# Designing a minibinder against fructose PTS transporter subunit IIB

The target is fructose PTS transporter subunit IIB from Bacillota, possibly a single domain of it.

Target sequence: MLAVTACPTGIAHTYMSAEALEEKAKQMGITIIVETDGSGGTKNAPTAKEIEECEAIIVAADKNVEMARFDGKPVIQVKVAD

Starting binder: SKKELLKKTYELLFTFLFPIFAAEESGIEAKNPEEFKKQVSDEEYNKLMNKLASVTENAMKKFEKQIQ

A model of the two together, with the target as the first chain:
């Protein structure tokens, strides 16, 4: 299982990336949880149990991601806003 | 296996970043490389693909060190 979190840079970019990722994971037979943070707040945050079960966590956000919940897990952090 | 995890993670990371970088680098709304290619020149396509591959590969190198 992979968990992904993103900070919104725009509604189309965040949701489009989440949609593309969910479609790709389905094709690959991979269970994935995609968390998004938009104007309506954080959506679909993984539970503590889901985080514990993850093999990897992808964080593509500028700031304000609570990283302590991922302590002890493999995290890929990518800076998406320049 | 470690090799399988790395392959899966690479593909998912590249897929996730693509629409974000297409918008950031080119101002184009495209879900995947196939949609992007239809909207830009070959030069702009290769430029984005190379940039995204570089970003993805650098991130994967750091991730691989974490799972050793």
């Amino acid at each position: 299982m992979l968990a992904v979190t993103a900070c919104p840079t725009g509604i189309a970019h965040t949701y489009m990336s989440a949609e593309a990722l969910e479609e790709k994971a389905k094709q690959m037979g991979i269970t994935i949880i995609v968390e998004t943070d938009g104007s309506g707040g954080t959506k679909n945050a993984p539970t503590a149990k889901e985080i514990e079960e993850c093999e990897a966590i992808i964080v593509a956000a500028d700031k304000n991601v609570e990283m302590a919940r991922f302590d002890g897990k493999p995290v890929i952090q990518v800076k998406v806003a320049d | 296996s470690k090799k399988e995890l790395l392959k899966k993670t690479y593909e998912l990371l590249f897929t996730f970043l693509f629409p974000i970088f297409a918008a950031e680098e080119s101002g184009i709304e495209a879900k995947n490389p196939e949609e992007f290619k239809k909207q830009v020149s070959d030069e702009e396509y290769n430029k984005l693909m190379n940039k995204l591959a570089s970003v993805t590969e650098n991130a994967m190198k750091k991730f691989e060190k974490q799972i050793q």

Every structure and binding outcome here is a computed prediction, and none has been measured.

## Mutant 1: I to M at position 20

Relative to the starting design, I to M at position 20 strengthens the predicted association with the target. In the binder's first helix, I20 rests against target S17 and V80. Methionine keeps both and also reaches target A60, on a strand, probably because its longer, unbranched side chain extends farther. Binder F16 also gains target T5, and binder E24 gains target V80. This mutant becomes the running best.

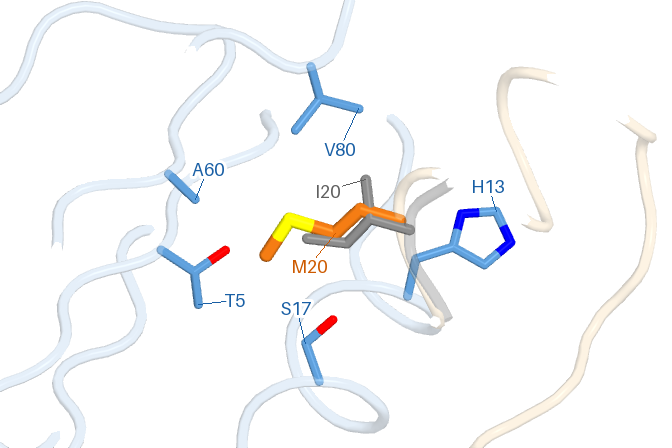
I to M at position 20 beside target T5, S17, A60 and V80, with the old side chain gray, the new one orange and target residues blue. Each close-up shows one of several predicted models, with close polar atoms joined by dashes; a bond that most other predictions lack is treated as absent in the text.

## Mutant 2: A to M at position 23

For this binder, A to M at position 23 is predicted to hinder binding. Both side chains meet only target H13, so the added bulk finds no new partner. Meanwhile binder F16 loses target T5 and I58, and binder L13 loses target I76. A larger residue here may disturb how the first helix sits. A23 stays.

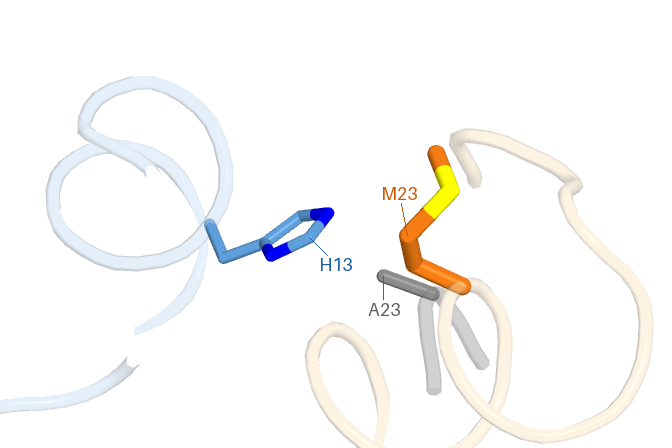
A to M at position 23, with target H13.

## Mutant 3: M to V at position 20

Against the running best, M to V at position 20 comes out worse in predicted binding. Valine retains target V80 and picks up I11, but gives up S17 and A60. Of the residues tried here, only methionine contacts target A60, which suggests that reach matters as well as hydrophobicity. M20 is kept.

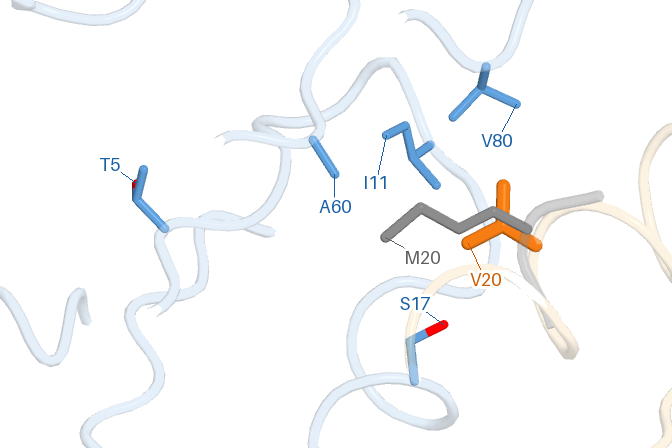
M to V at position 20, with target T5, I11, S17, A60 and V80.

## Mutant 4: V to K at position 55

Incorporating V to K at position 55 is expected to leave affinity about the same. V55, in the binder's third helix, only grazes target V78, and lysine makes no lasting contact with the target. The binder settles differently, trading some first-helix contacts for others. Position 55 seems peripheral enough to tolerate a charge, and the change is not carried forward.

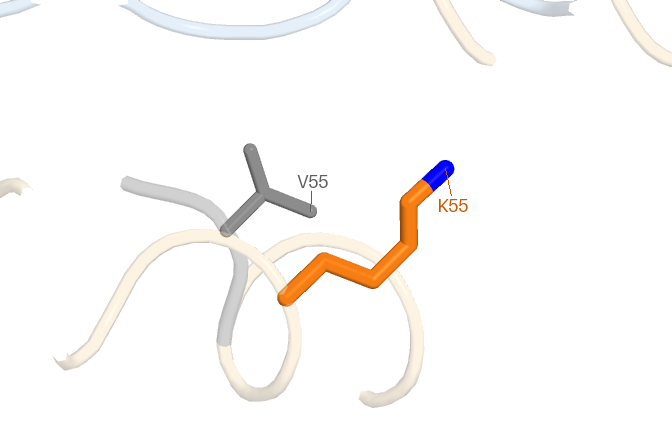
V to K at position 55, with the old binder laid onto the new pose and no target residue close enough to draw.

## Mutant 5: P to M at position 19

The mutant with P to M at position 19 is predicted to bind more weakly than the running best. Binder P19 lies against M16 and S17 on a target helix, and methionine keeps these while adding target A20. However, binder K8 and L12 both lose target M28. Proline restricts the backbone and often bends a helix, so it may help shape the binder to this surface. P19 remains.

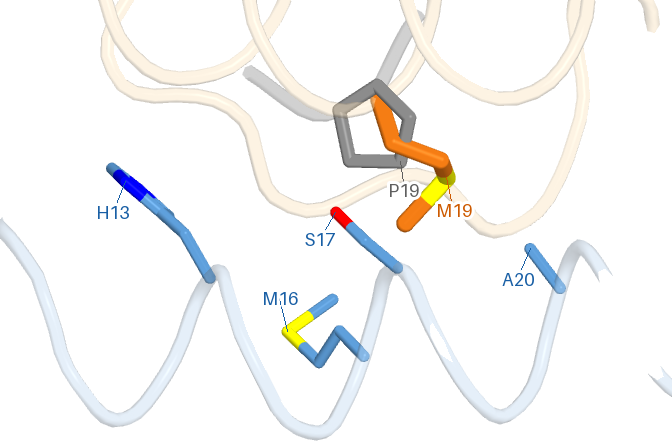
P to M at position 19, with target H13, M16, S17 and A20.

## Mutant 6: F to M at position 21

Relative to the running best, F to M at position 21 leaves the predicted association essentially unaltered. Binder F21 touches target V80, and methionine touches both V78 and V80. The binder also repositions, and its L12 loses target K24 and A25. Either hydrophobic side chain appears adequate here, and F21 is retained.

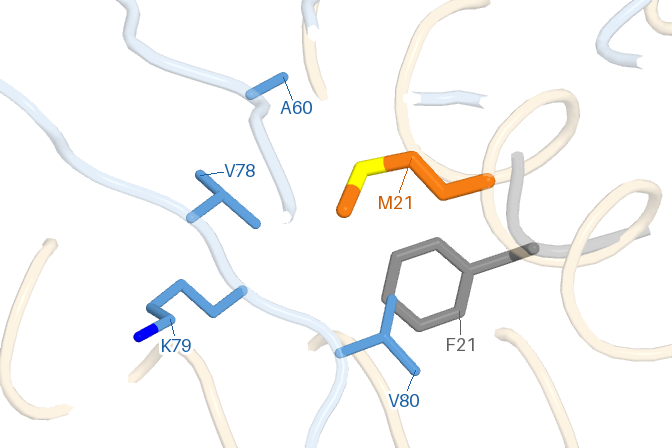
F to M at position 21, with target A60, V78, K79 and V80.

## Mutant 7: F to W at position 63

For this binder, F to W at position 63 hinders binding in the model. From the third helix, F63 covers a nonpolar patch formed by target A56, P74 and I76. Tryptophan adds target V75, but the binder moves, its K8 losing target M28 and its L12 losing target K24 and A25. The larger ring may fit only at the first helix's expense. F63 stays.

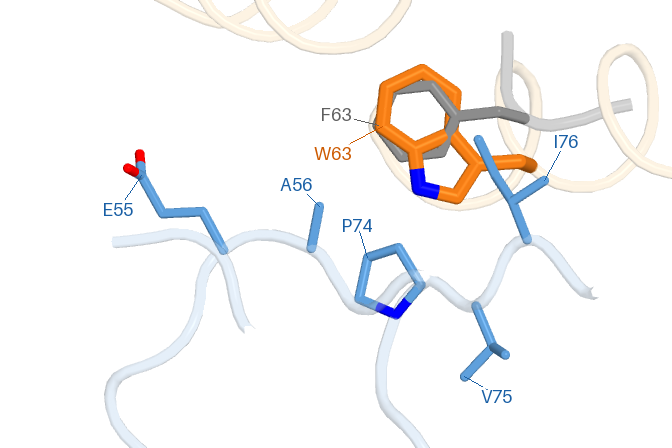
F to W at position 63, with target E55, A56, P74, V75 and I76.

## Mutant 8: L to Q at position 17

Compared with the running best, L to Q at position 17 is far worse in predicted binding. Binder L17 lies against V78 on a target strand. Glutamine meets target A60 instead, and the binder is displaced, with its L12 leaving target K24 and A25. A polar amide is costly to bury without hydrogen-bond partners, which plausibly explains the large penalty on this nonpolar surface. L17 is kept.

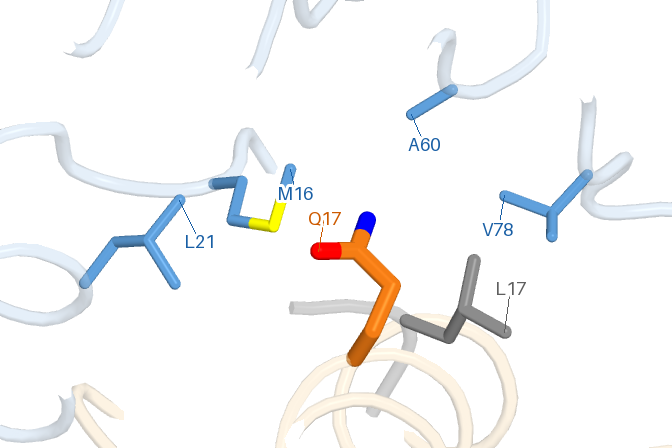
L to Q at position 17, with target M16, L21, A60 and V78.

## Mutant 9: F to L at position 16

Incorporating F to L at position 16 is not expected to alter affinity appreciably. Binder F16 sits among target V4, T5, S17, L21, I58 and A60. Leucine keeps V4, L21, A60 and the backbone hydrogen bond to S17. Elsewhere, binder T9 gains target I58 and binder L13 gains target V78, while binder M20 loses target S17 and A60. The aromatic ring appears dispensable despite its many neighbours. The running best is unchanged.

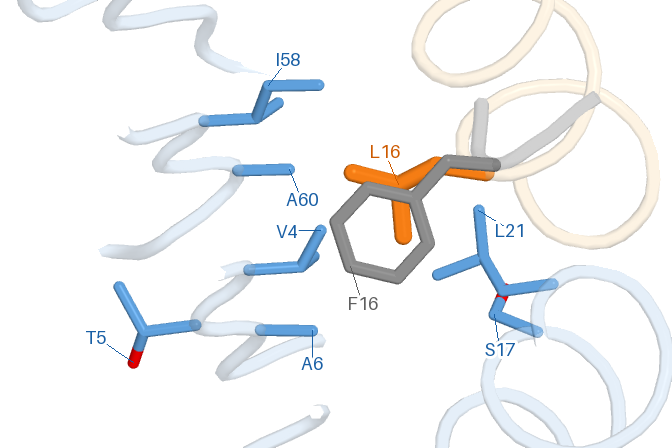
F to L at position 16, with target V4, T5, S17, L21, I58 and A60.

## Mutant 10: E to H at position 29

The mutant with E to H at position 29 and the running best are predicted to bind about equally. E29, in a binder loop, only brushes target H13 and M16, and histidine brushes M16 alone. Such light contact probably leaves little to gain or lose. E29 remains.

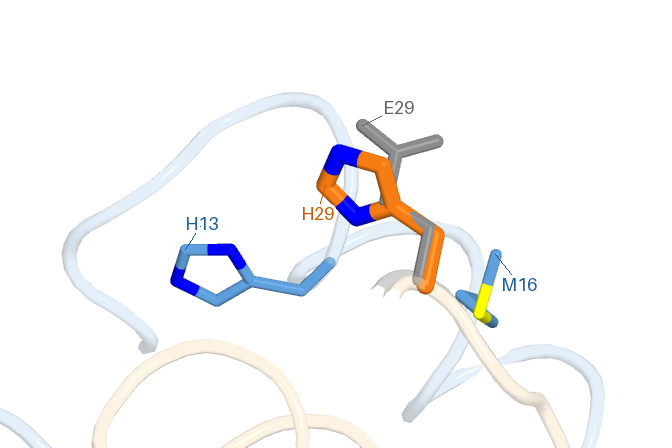
E to H at position 29, with target H13 and M16.

## Mutant 11: F to A at position 16

Relative to the running best, F to A at position 16 strengthens the predicted association. Alanine gives up most of the ring's contacts, keeping target L21 and the backbone hydrogen bond to target S17. Farther along the helix, binder K8 forms a salt bridge with target E55, binder E11 forms one with target K24, and binder T9 meets target I76. Binder K8 and L12 lose target M28.

One inference is that a very small side chain lets the helix seat more favorably, whereas leucine is still too bulky to bring a net benefit. This mutant, carrying A16 and M20, becomes the running best.

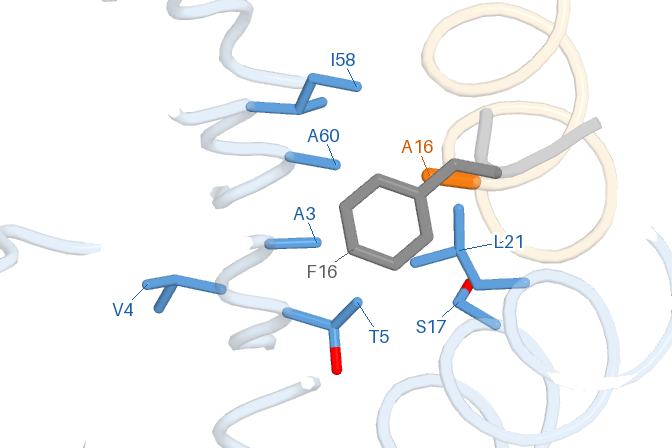
F to A at position 16, with target V4, T5, S17, L21, I58 and A60.

## Mutant 12: E to Q at position 24

For this binder, E to Q at position 24 is predicted to be binding-neutral. Binder E24 leans on V80 in a target loop. Glutamine keeps that contact and adds a hydrogen bond to the V80 backbone. The new bond may simply replace one made with water, giving little net gain. E24 stays.

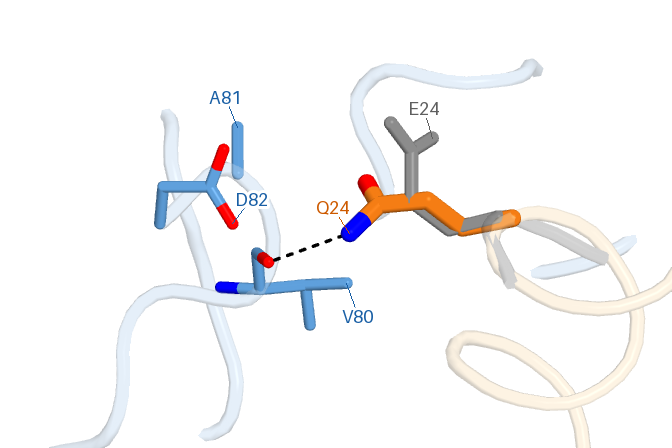
E to Q at position 24, with target V80, A81 and D82.

## Mutant 13: A to M at position 23

Against the running best, which now carries A16, A to M at position 23 is worse in predicted binding. Methionine keeps alanine's contact with target H13 and adds target M16, so the contacts do not explain the decline. The same result in both backgrounds suggests that this position prefers a small residue. A23 is retained.

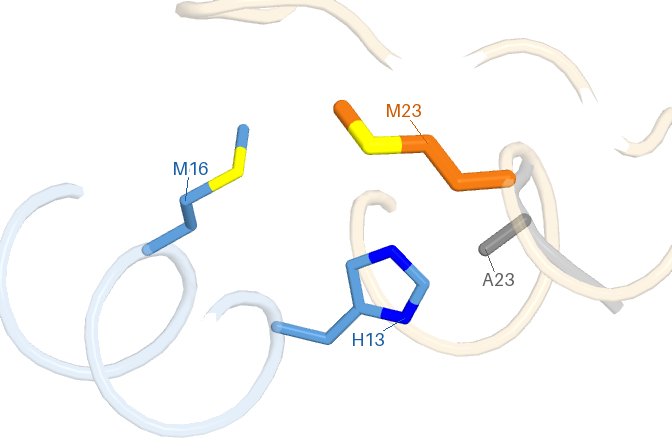
A to M at position 23, with target H13 and M16.

## Mutant 14: E to D at position 24

Incorporating E to D at position 24 should leave predicted affinity much as it is. Aspartate is shorter than glutamate but still touches target V80. Together with the glutamine result, this suggests that neither exact length nor charge is critical here. The change is not kept.

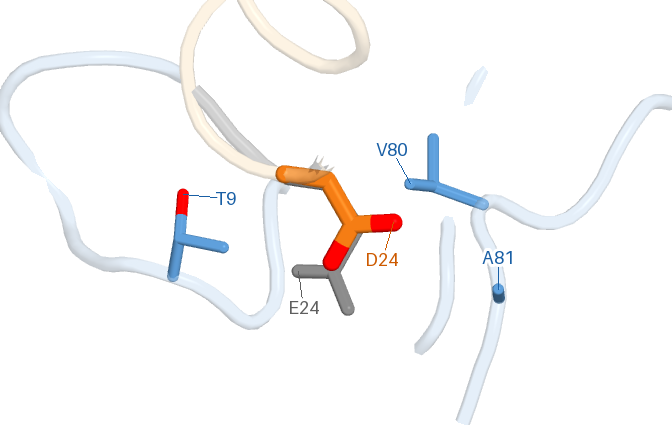
E to D at position 24, with target T9, V80 and A81.

## Mutant 15: E to H at position 29

With E to H at position 29, the mutant is predicted to bind about as well as the running best. In the A16 background, binder E29 rests against target H13 and hydrogen-bonds to it. Histidine preserves the bond without the packing, so the negative charge seems unnecessary. E29 stays.

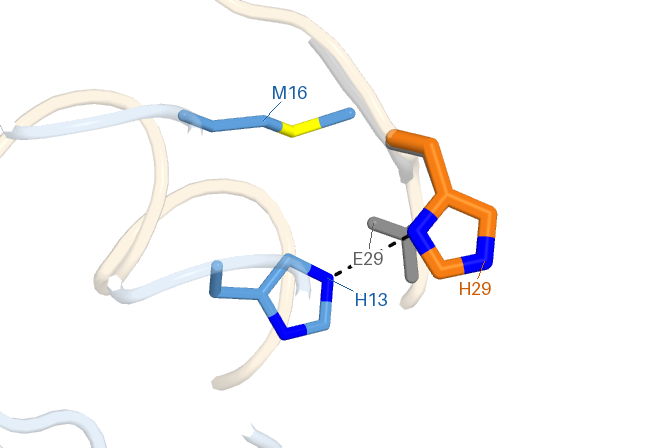
E to H at position 29, with target H13 and M16.

## Mutant 16: E to D at position 29

Relative to the running best, E to D at position 29 makes no clear difference to the predicted association. Aspartate also keeps the hydrogen bond to target H13 while giving up glutamate's packing against it. This loop position appears to accept several polar side chains, and E29 is retained.

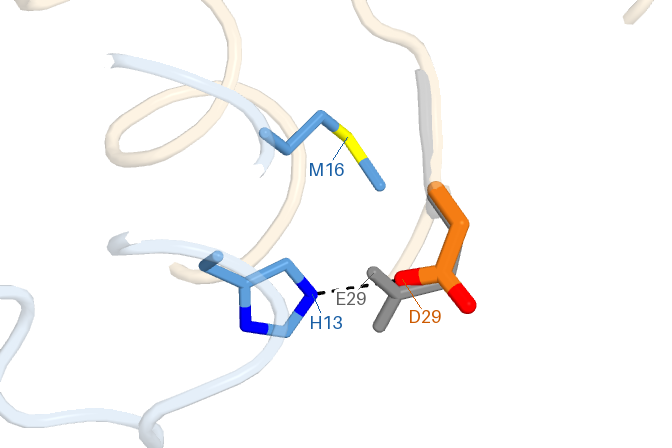
E to D at position 29, with target H13 and M16.

## Mutant 17: F to T at position 63

For this binder, F to T at position 63 is predicted to hinder binding severely. In the running best, F63 spans target A56, P74, V75 and I76, whereas the small, polar threonine reaches only I76. Binder K8 also loses its salt bridge to target E55, and binder L13 loses target I76. With tryptophan also unfavorable, phenylalanine seems well sized for this patch. F63 is kept.

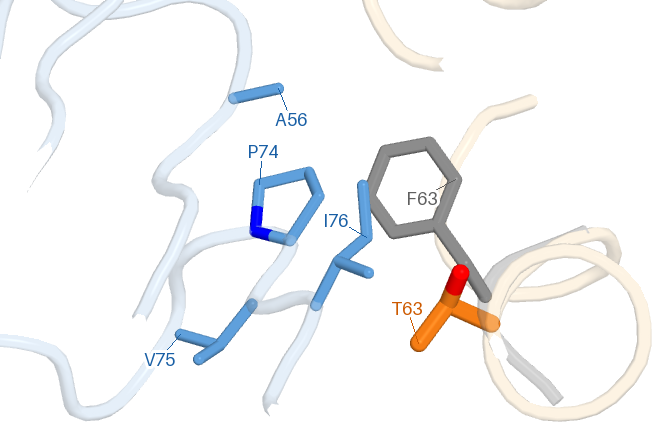
F to T at position 63, with target A56, P74, V75 and I76.

## The final design and what the target wants

The best design overall is mutant 11, which combines I to M at position 20 with F to A at position 16. Its predicted binding is far better than that of the starting design, and its interface is modelled with confidence.

Final binder: SKKELLKKTYELLFTALFPMFAAEESGIEAKNPEEFKKQVSDEEYNKLMNKLASVTENAMKKFEKQIQ

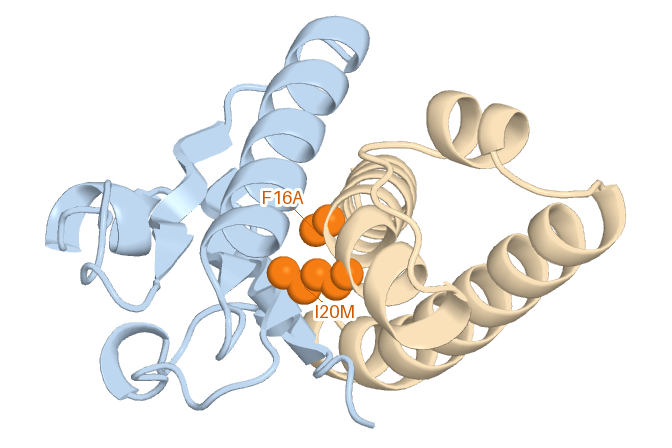
The whole final complex, with the target pale blue, the binder pale orange and the side chains that differ from the start as orange spheres.

The predictions favor a helix that lays hydrophobic side chains between the target's helix and strands. Binder L12 and L13, though never varied, contact target L21, I58 and I76 between them. Position 17 favors a nonpolar residue such as leucine against target V78, and position 20 favors methionine's reach toward target A60. Position 16 does best with alanine, its backbone bonded to target S17, while position 19 favors proline and position 23 alanine. On the third helix, position 63 favors phenylalanine over target A56, P74 and I76.

Modelled salt bridges border this core, joining binder K8 to target E55, binder E11 to target K24, and binder K31 to target E19 and E23, though these binder residues were not varied either. Binder positions 21, 24, 29 and 55 tolerate the changes tried.

The predictions argue against a polar residue at binder position 17, a short one at 20, methionine at 19 or 23, and either a larger ring or a small polar residue at 63. They favor side chains that let the whole binder sit well, even when those side chains touch less of the target themselves.